Client: What surface of the target does the binder cover?

Consultant: The nanobody lies across a helical stretch and a neighboring strand of a DUF4286 domain-containing protein from Flavobacteriales. All structures and changes in binding described here are computed, not measured.

Client: These are the sequences, each numbered sequentially, with no antibody numbering scheme.

Target: MKYGQIFSYRLEFNSKEEYMEKWVKPYAEPIAKVSGLISKVWMSNHEDLYSSFYLWETKEDLDNFMNSPIVAELAQLPFVKDLNIVSIPVVNEASEITRGI

Starting nanobody: QVQLQESGGGLVQAGGSLRLSCAASGRNFSIIVMGWFRQAPGKEREFVAAVIFKSGETYNADSVKGRFTISRDNAKNTVSLQMNSLKPEDTAVYYCAALIEDLDTGTARMYWGQGTQVTVSS

Each design mutates the incumbent, the best so far. Binder I32 in CDR1 rests on target M66. In CDR2, E57 grazes target P69, and Y59 lies against target P69 and A72. Would I32A/E57Y/Y59A likely compromise the binder's hold?

Consultant: Yes, the predicted hold is far weaker, and no reliable pose emerges. Trimming two large side chains to alanine may remove needed nonpolar surface, but their effects cannot be separated from that of E57Y.

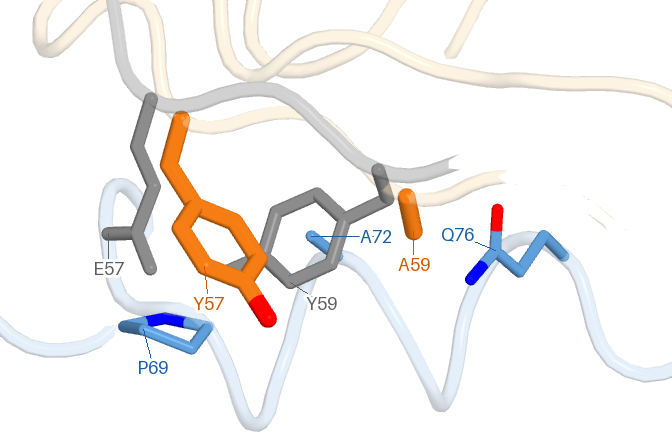
Y59A and E57Y near target P69, A72 and Q76, with old side chains gray, new ones orange and target residues blue. These views use one predicted model apiece and draw its polar contacts as dashes; a bond that most other predictions lack is treated as absent in the text.

Client: Binder I52, in CDR2, sits against target N67 and A72. Determine whether binding rises after I52N.

Consultant: No, predicted binding falls. The asparagine hydrogen-bonds to the backbone of target N67 but gives up A72. A polar group must shed water to make that bond, which probably leaves too little gain to replace the hydrophobic contact.

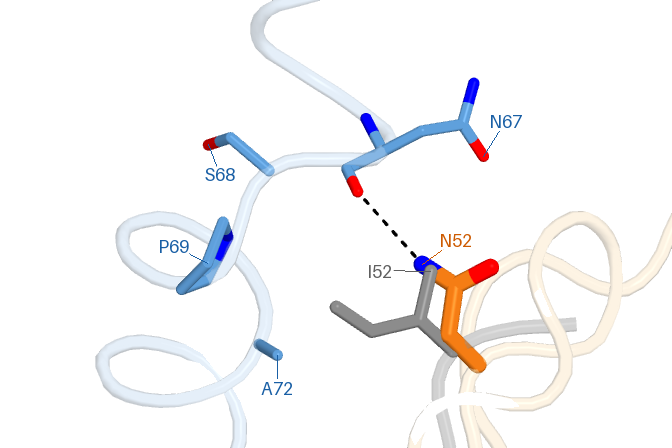
I52N beside target N67, S68, P69 and A72.

Client: Binder A50 in CDR2 brushes target Q76. In CDR3, A108 pairs its backbone with target I85, and R109 skims target L83 and N84. Is A50V/A108S/R109P better, worse or the same?

Consultant: Worse, by prediction. Binder V50 finds no lasting partner, while S108 and P109 keep the old contacts. Binder V33 picks up target A72, and binder M110 gains a backbone hydrogen bond with target L83. These contacts do not explain the decline.

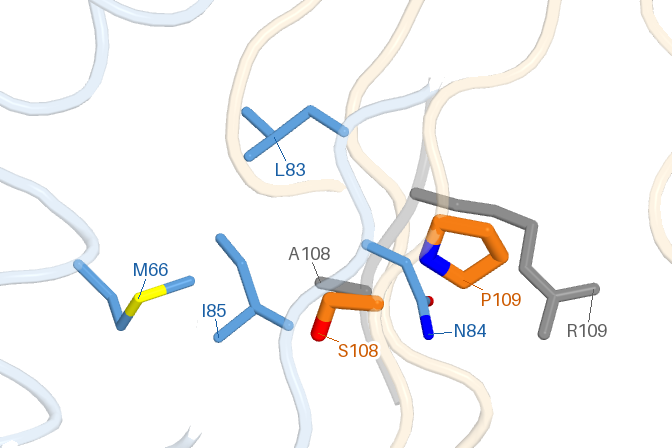
A108S and R109P near target M66, L83, N84 and I85.

Client: Binder K54, in CDR2, leans on target N67, while I32 and Y59 have their starting contacts with the helical stretch. Rate I32W/K54N/Y59W for affinity.

Consultant: Negative, most likely. Binder W32 spreads over target D63, M66 and N67, N54 stays on N67, and W59 keeps only A72. Binder V33 and I52 gain target A72 and P69, respectively. The tryptophans may fit awkwardly despite their reach, though no single mutation can be blamed.

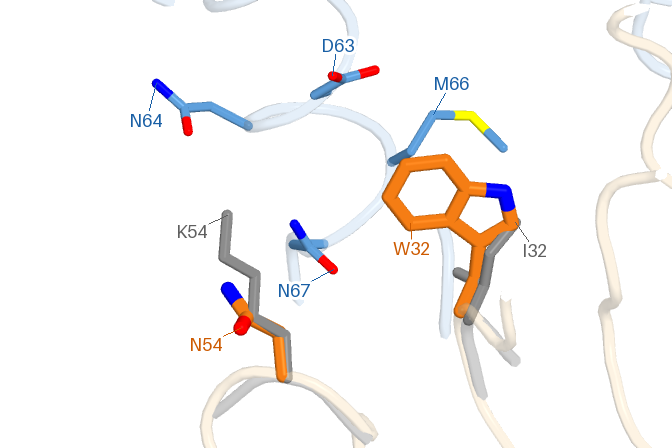
I32W and K54N near target D63, N64, M66 and N67.

Client: Binder A108 holds target I85 through its backbone. Does A108V improve recognition?

Consultant: No, predicted recognition worsens. Valine keeps that bond and presses on target M66 and I85, and binder V33 gains target A72. However, binder L99 leaves target I85, and binder G106 loses its backbone bond to target S87. The added bulk seems to pry nearby parts of CDR3 off the strand.

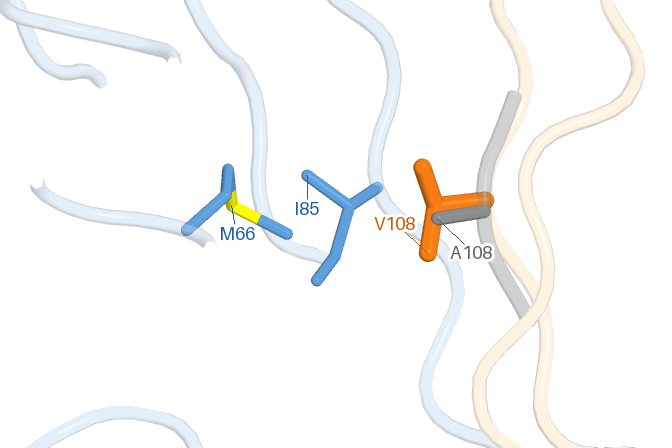
A108V beside target M66 and I85.

Client: Binder G106, in CDR3, makes that backbone hydrogen bond with target S87. Would G106N compromise the hold?

Consultant: Unlikely; the hold would probably tighten, and this becomes the incumbent. Asparagine makes the same bond and no new contact. Being less flexible than glycine, it may steady the loop in its bound shape, but that is an inference.

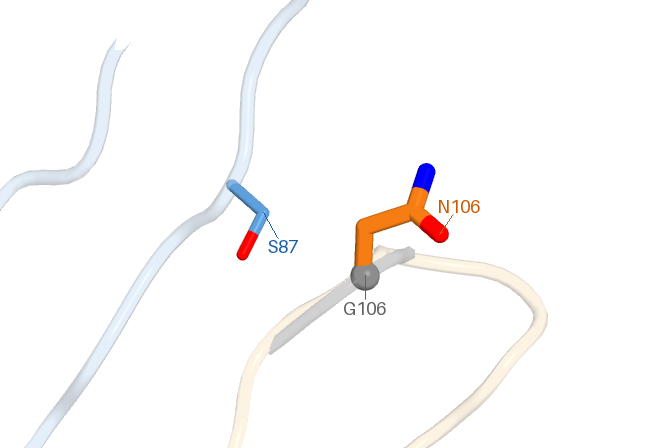
G106N beside target S87.

Client: Binder A108 still pairs with target I85. Determine whether binding rises after A108Y.

Consultant: No, it is predicted to fall. Tyrosine keeps the backbone bond and lies against target M66 and I85, but binder I32 loses M66. As with valine, the larger side chain appears to gain contact at a neighbor's expense.

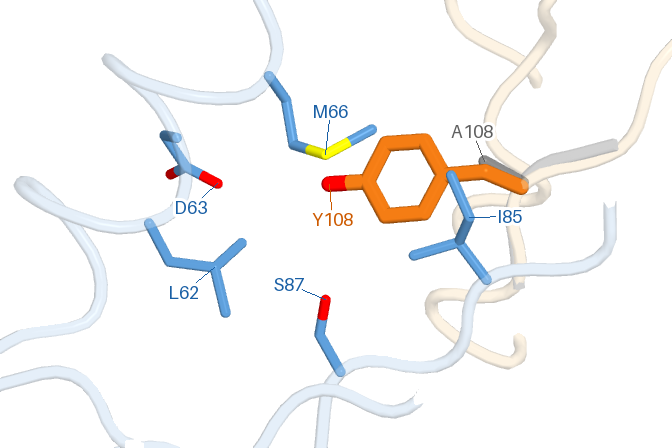
A108Y among target L62, D63, M66, I85 and S87.

Client: And I32P, replacing the isoleucine on target M66: better, worse or the same?

Consultant: About the same in predicted binding, so the incumbent stays. Proline still meets target M66, and binder I52 adds target P69. A compact nonpolar ring seems to serve about as well as isoleucine.

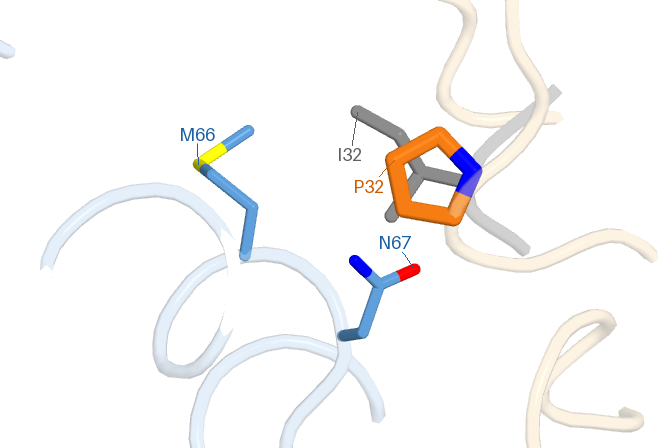
I32P beside target M66 and N67.

Client: Rate A108Q for affinity, again replacing the alanine paired with target I85.

Consultant: Strongly negative, most likely, and the pose shifts. Binder Q108 hydrogen-bonds to target D63 and now pairs with and rests on target S87. Binder E44 and E101 form salt bridges with target R10 and K59, respectively, and binder N106 makes a backbone hydrogen bond to target Y3. Meanwhile, binder I32, I52 and K54 lose target M66, A72 and N67. Glutamine probably cannot fit the original arrangement, and the new polar links appear to be poor compensation.

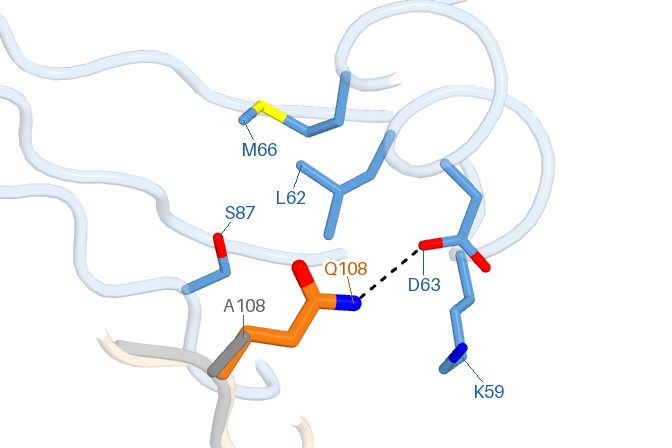
A108Q near target K59, L62, D63, M66 and S87, with the old binder laid onto the new pose.

Client: Binder R109 has only glancing contact with target L83 and N84. Does R109N improve recognition?

Consultant: No; predicted recognition is essentially unaffected, and the incumbent stays. Asparagine hydrogen-bonds to target N84, but at the rim of an interface such a bond may be worth little more than one with water.

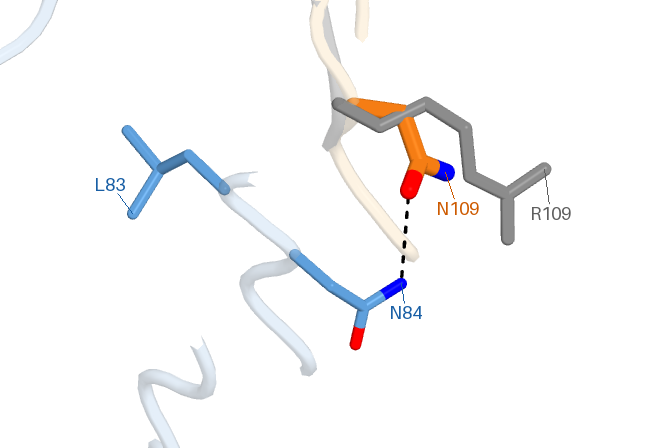
R109N beside target L83 and N84.

Client: In the incumbent, binder V33 in CDR1 touches target A72, A50 brushes target Q76, and T107 in CDR3 rests on target V86. Would V33L/A50L/T107V compromise the hold?

Consultant: Unlikely; the modelled hold tightens, and all three join G106N in the incumbent. Binder L33 reaches target A75, L50 settles against target Q76, and V107 stays on target V86. The leucines plausibly fill space along the helix, while valine swaps threonine's hydroxyl for a methyl beside a nonpolar partner. The credit belongs to the group.

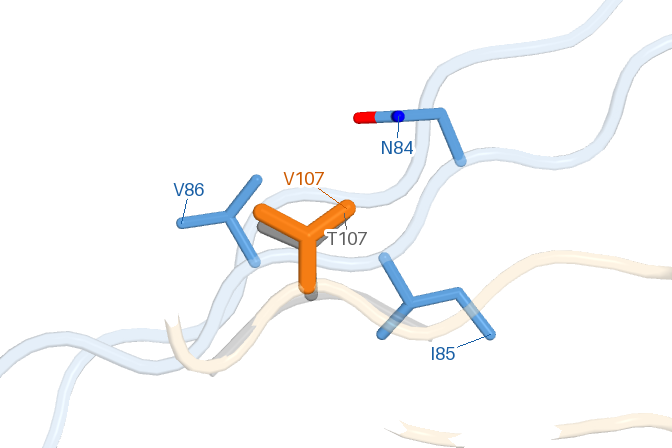
T107V beside target N84, I85 and V86.

Client: Binder M110, in CDR3, just grazes target L83. Determine whether binding rises after M110Y.

Consultant: No, computed binding falls. Tyrosine lies on target A75 and hydrogen-bonds to its backbone. The contacts leave the loss unexplained, though a flexible methionine may simply fit more easily.

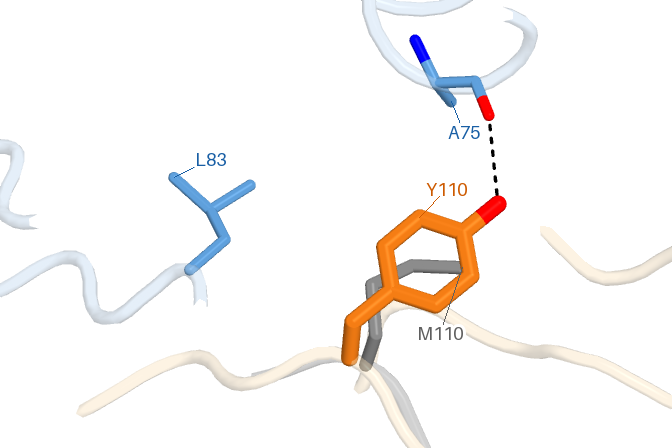
M110Y near target A75 and L83.

Client: Binder I32, L33 and Y59 now touch target M66, A75 and A72, respectively. Is I32L/L33W/Y59N better, worse or the same?

Consultant: Worse, the predictions say. Binder L32 keeps target M66, W33 spans target A72, A75 and Q76, and I52 gains target P69, but N59 has no stable contact. Crowding at 33 or lost nonpolar surface at 59 could be responsible.

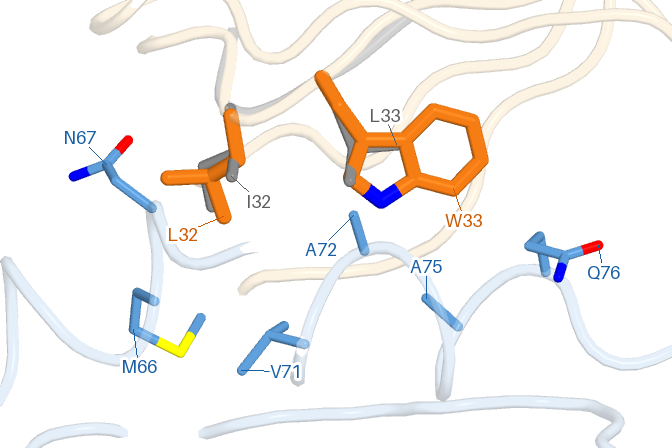
L33W and I32L near target M66, N67, V71, A72, A75 and Q76.

Client: Binder L33 sits on target A75, N106 pairs with target S87, and M110 skims target L83. Rate L33V/N106G/M110R for affinity.

Consultant: Very negative, most likely. Binder V33 returns to target A72, G106 keeps the backbone bond, and R110 hydrogen-bonds to the backbone of target A75 and V80. Binder L99 regains target I85, while binder Y59 loses target A72. Undoing G106N probably contributes, since it helps on its own, but the shorter valine and the new charge may also cost something.

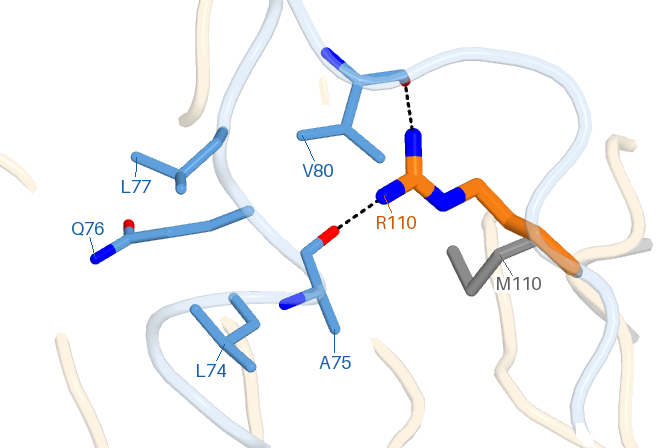
M110R near target L74, A75, Q76, L77 and V80.

Client: Binder L33 meets target A75, I52 meets target N67 and A72, and V107 meets target V86. Does L33F/I52V/V107L improve recognition?

Consultant: No, predicted recognition worsens sharply. Binder F33 covers target V71, A72 and A75, V52 keeps only N67, and L107 moves to target N84. Binder L50, K54 and Y59 lose target Q76, N67 and A72, respectively. The ring may wedge CDR2 away from the helix, although the other mutations could share the blame.

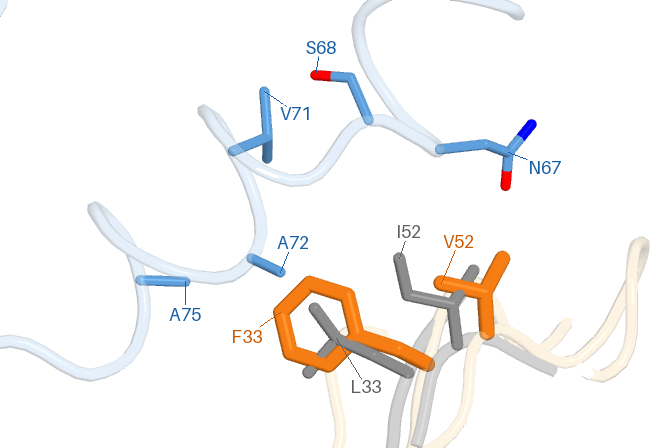
L33F and I52V near target N67, S68, V71, A72 and A75.

Client: Binder R109 still skims target L83 and N84. Would R109P alone compromise the hold?

Consultant: Yes, it likely would. Proline keeps those light contacts, binder L99 regains target I85, and binder M110 pairs its backbone with target L83, so the contacts offer no explanation. Since asparagine is tolerated here, proline's constraint on the backbone is a likelier cause than the lost charge.

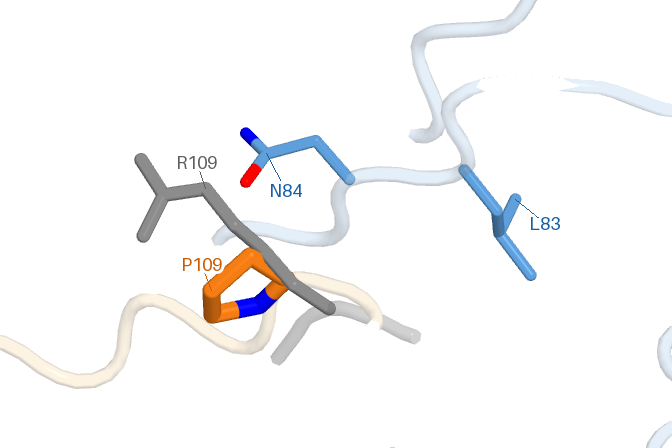
R109P beside target L83 and N84.

Client: Binder Y59 rests on target A72. Determine whether binding rises after Y59L.

Consultant: Yes, predicted binding rises, and this becomes the incumbent. Leucine lies against target Q76 instead, joining binder L50 and the framework residues F37 and F47. It probably fits that cluster more neatly than tyrosine while staying hydrophobic. The designs with alanine, tryptophan or asparagine here fare worse, though each carries other mutations.

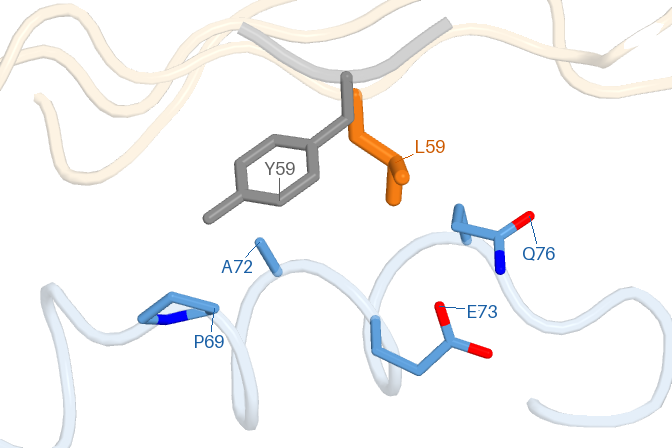
Y59L near target P69, A72, E73 and Q76.

Client: Which design is best overall?

Consultant: That one, carrying V33L/A50L/Y59L/G106N/T107V. It is predicted to bind far better than the start, with a confidently modelled interface.

Final nanobody: QVQLQESGGGLVQAGGSLRLSCAASGRNFSIILMGWFRQAPGKEREFVALVIFKSGETLNADSVKGRFTISRDNAKNTVSLQMNSLKPEDTAVYYCAALIEDLDTNVARMYWGQGTQVTVSS

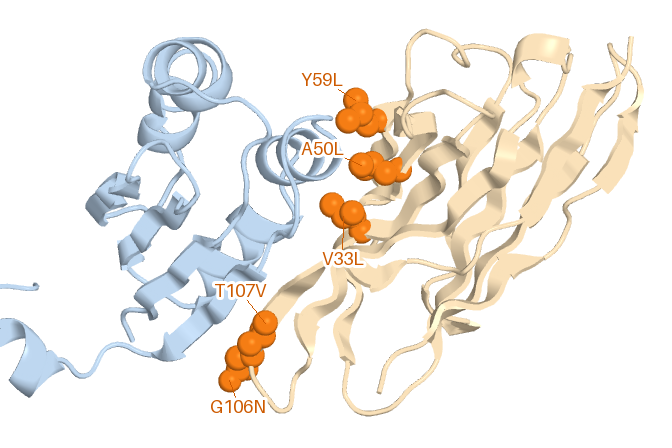
The final complex, with the target pale blue, the binder pale orange and side chains that differ from the start as orange spheres.

Client: What does this target want from a binder?

Consultant: On the helical side, the predictions favor medium-sized aliphatic side chains. Binder L33, L50, I52 and L59 together cover target N67, P69, A72, A75 and Q76, supported by binder F37 and F47 on Q76 and binder K54 on N67. Target M66 accepts isoleucine or proline at binder position 32.

On the strand, they favor backbone pairing, with binder N106 bonded to target S87 and binder A108 to target I85, plus nonpolar contacts from binder V107 on target V86 and binder L99 on I85.

They disfavor anything tried in place of alanine at binder position 108, asparagine at 52, proline at 109 and tyrosine at 110. Aromatics at 32 or 33 are suspect, though seen only in combinations. Added side-chain hydrogen bonds bring no predicted gain in these designs, so the preference is for close nonpolar packing that leaves the strand pairing undisturbed.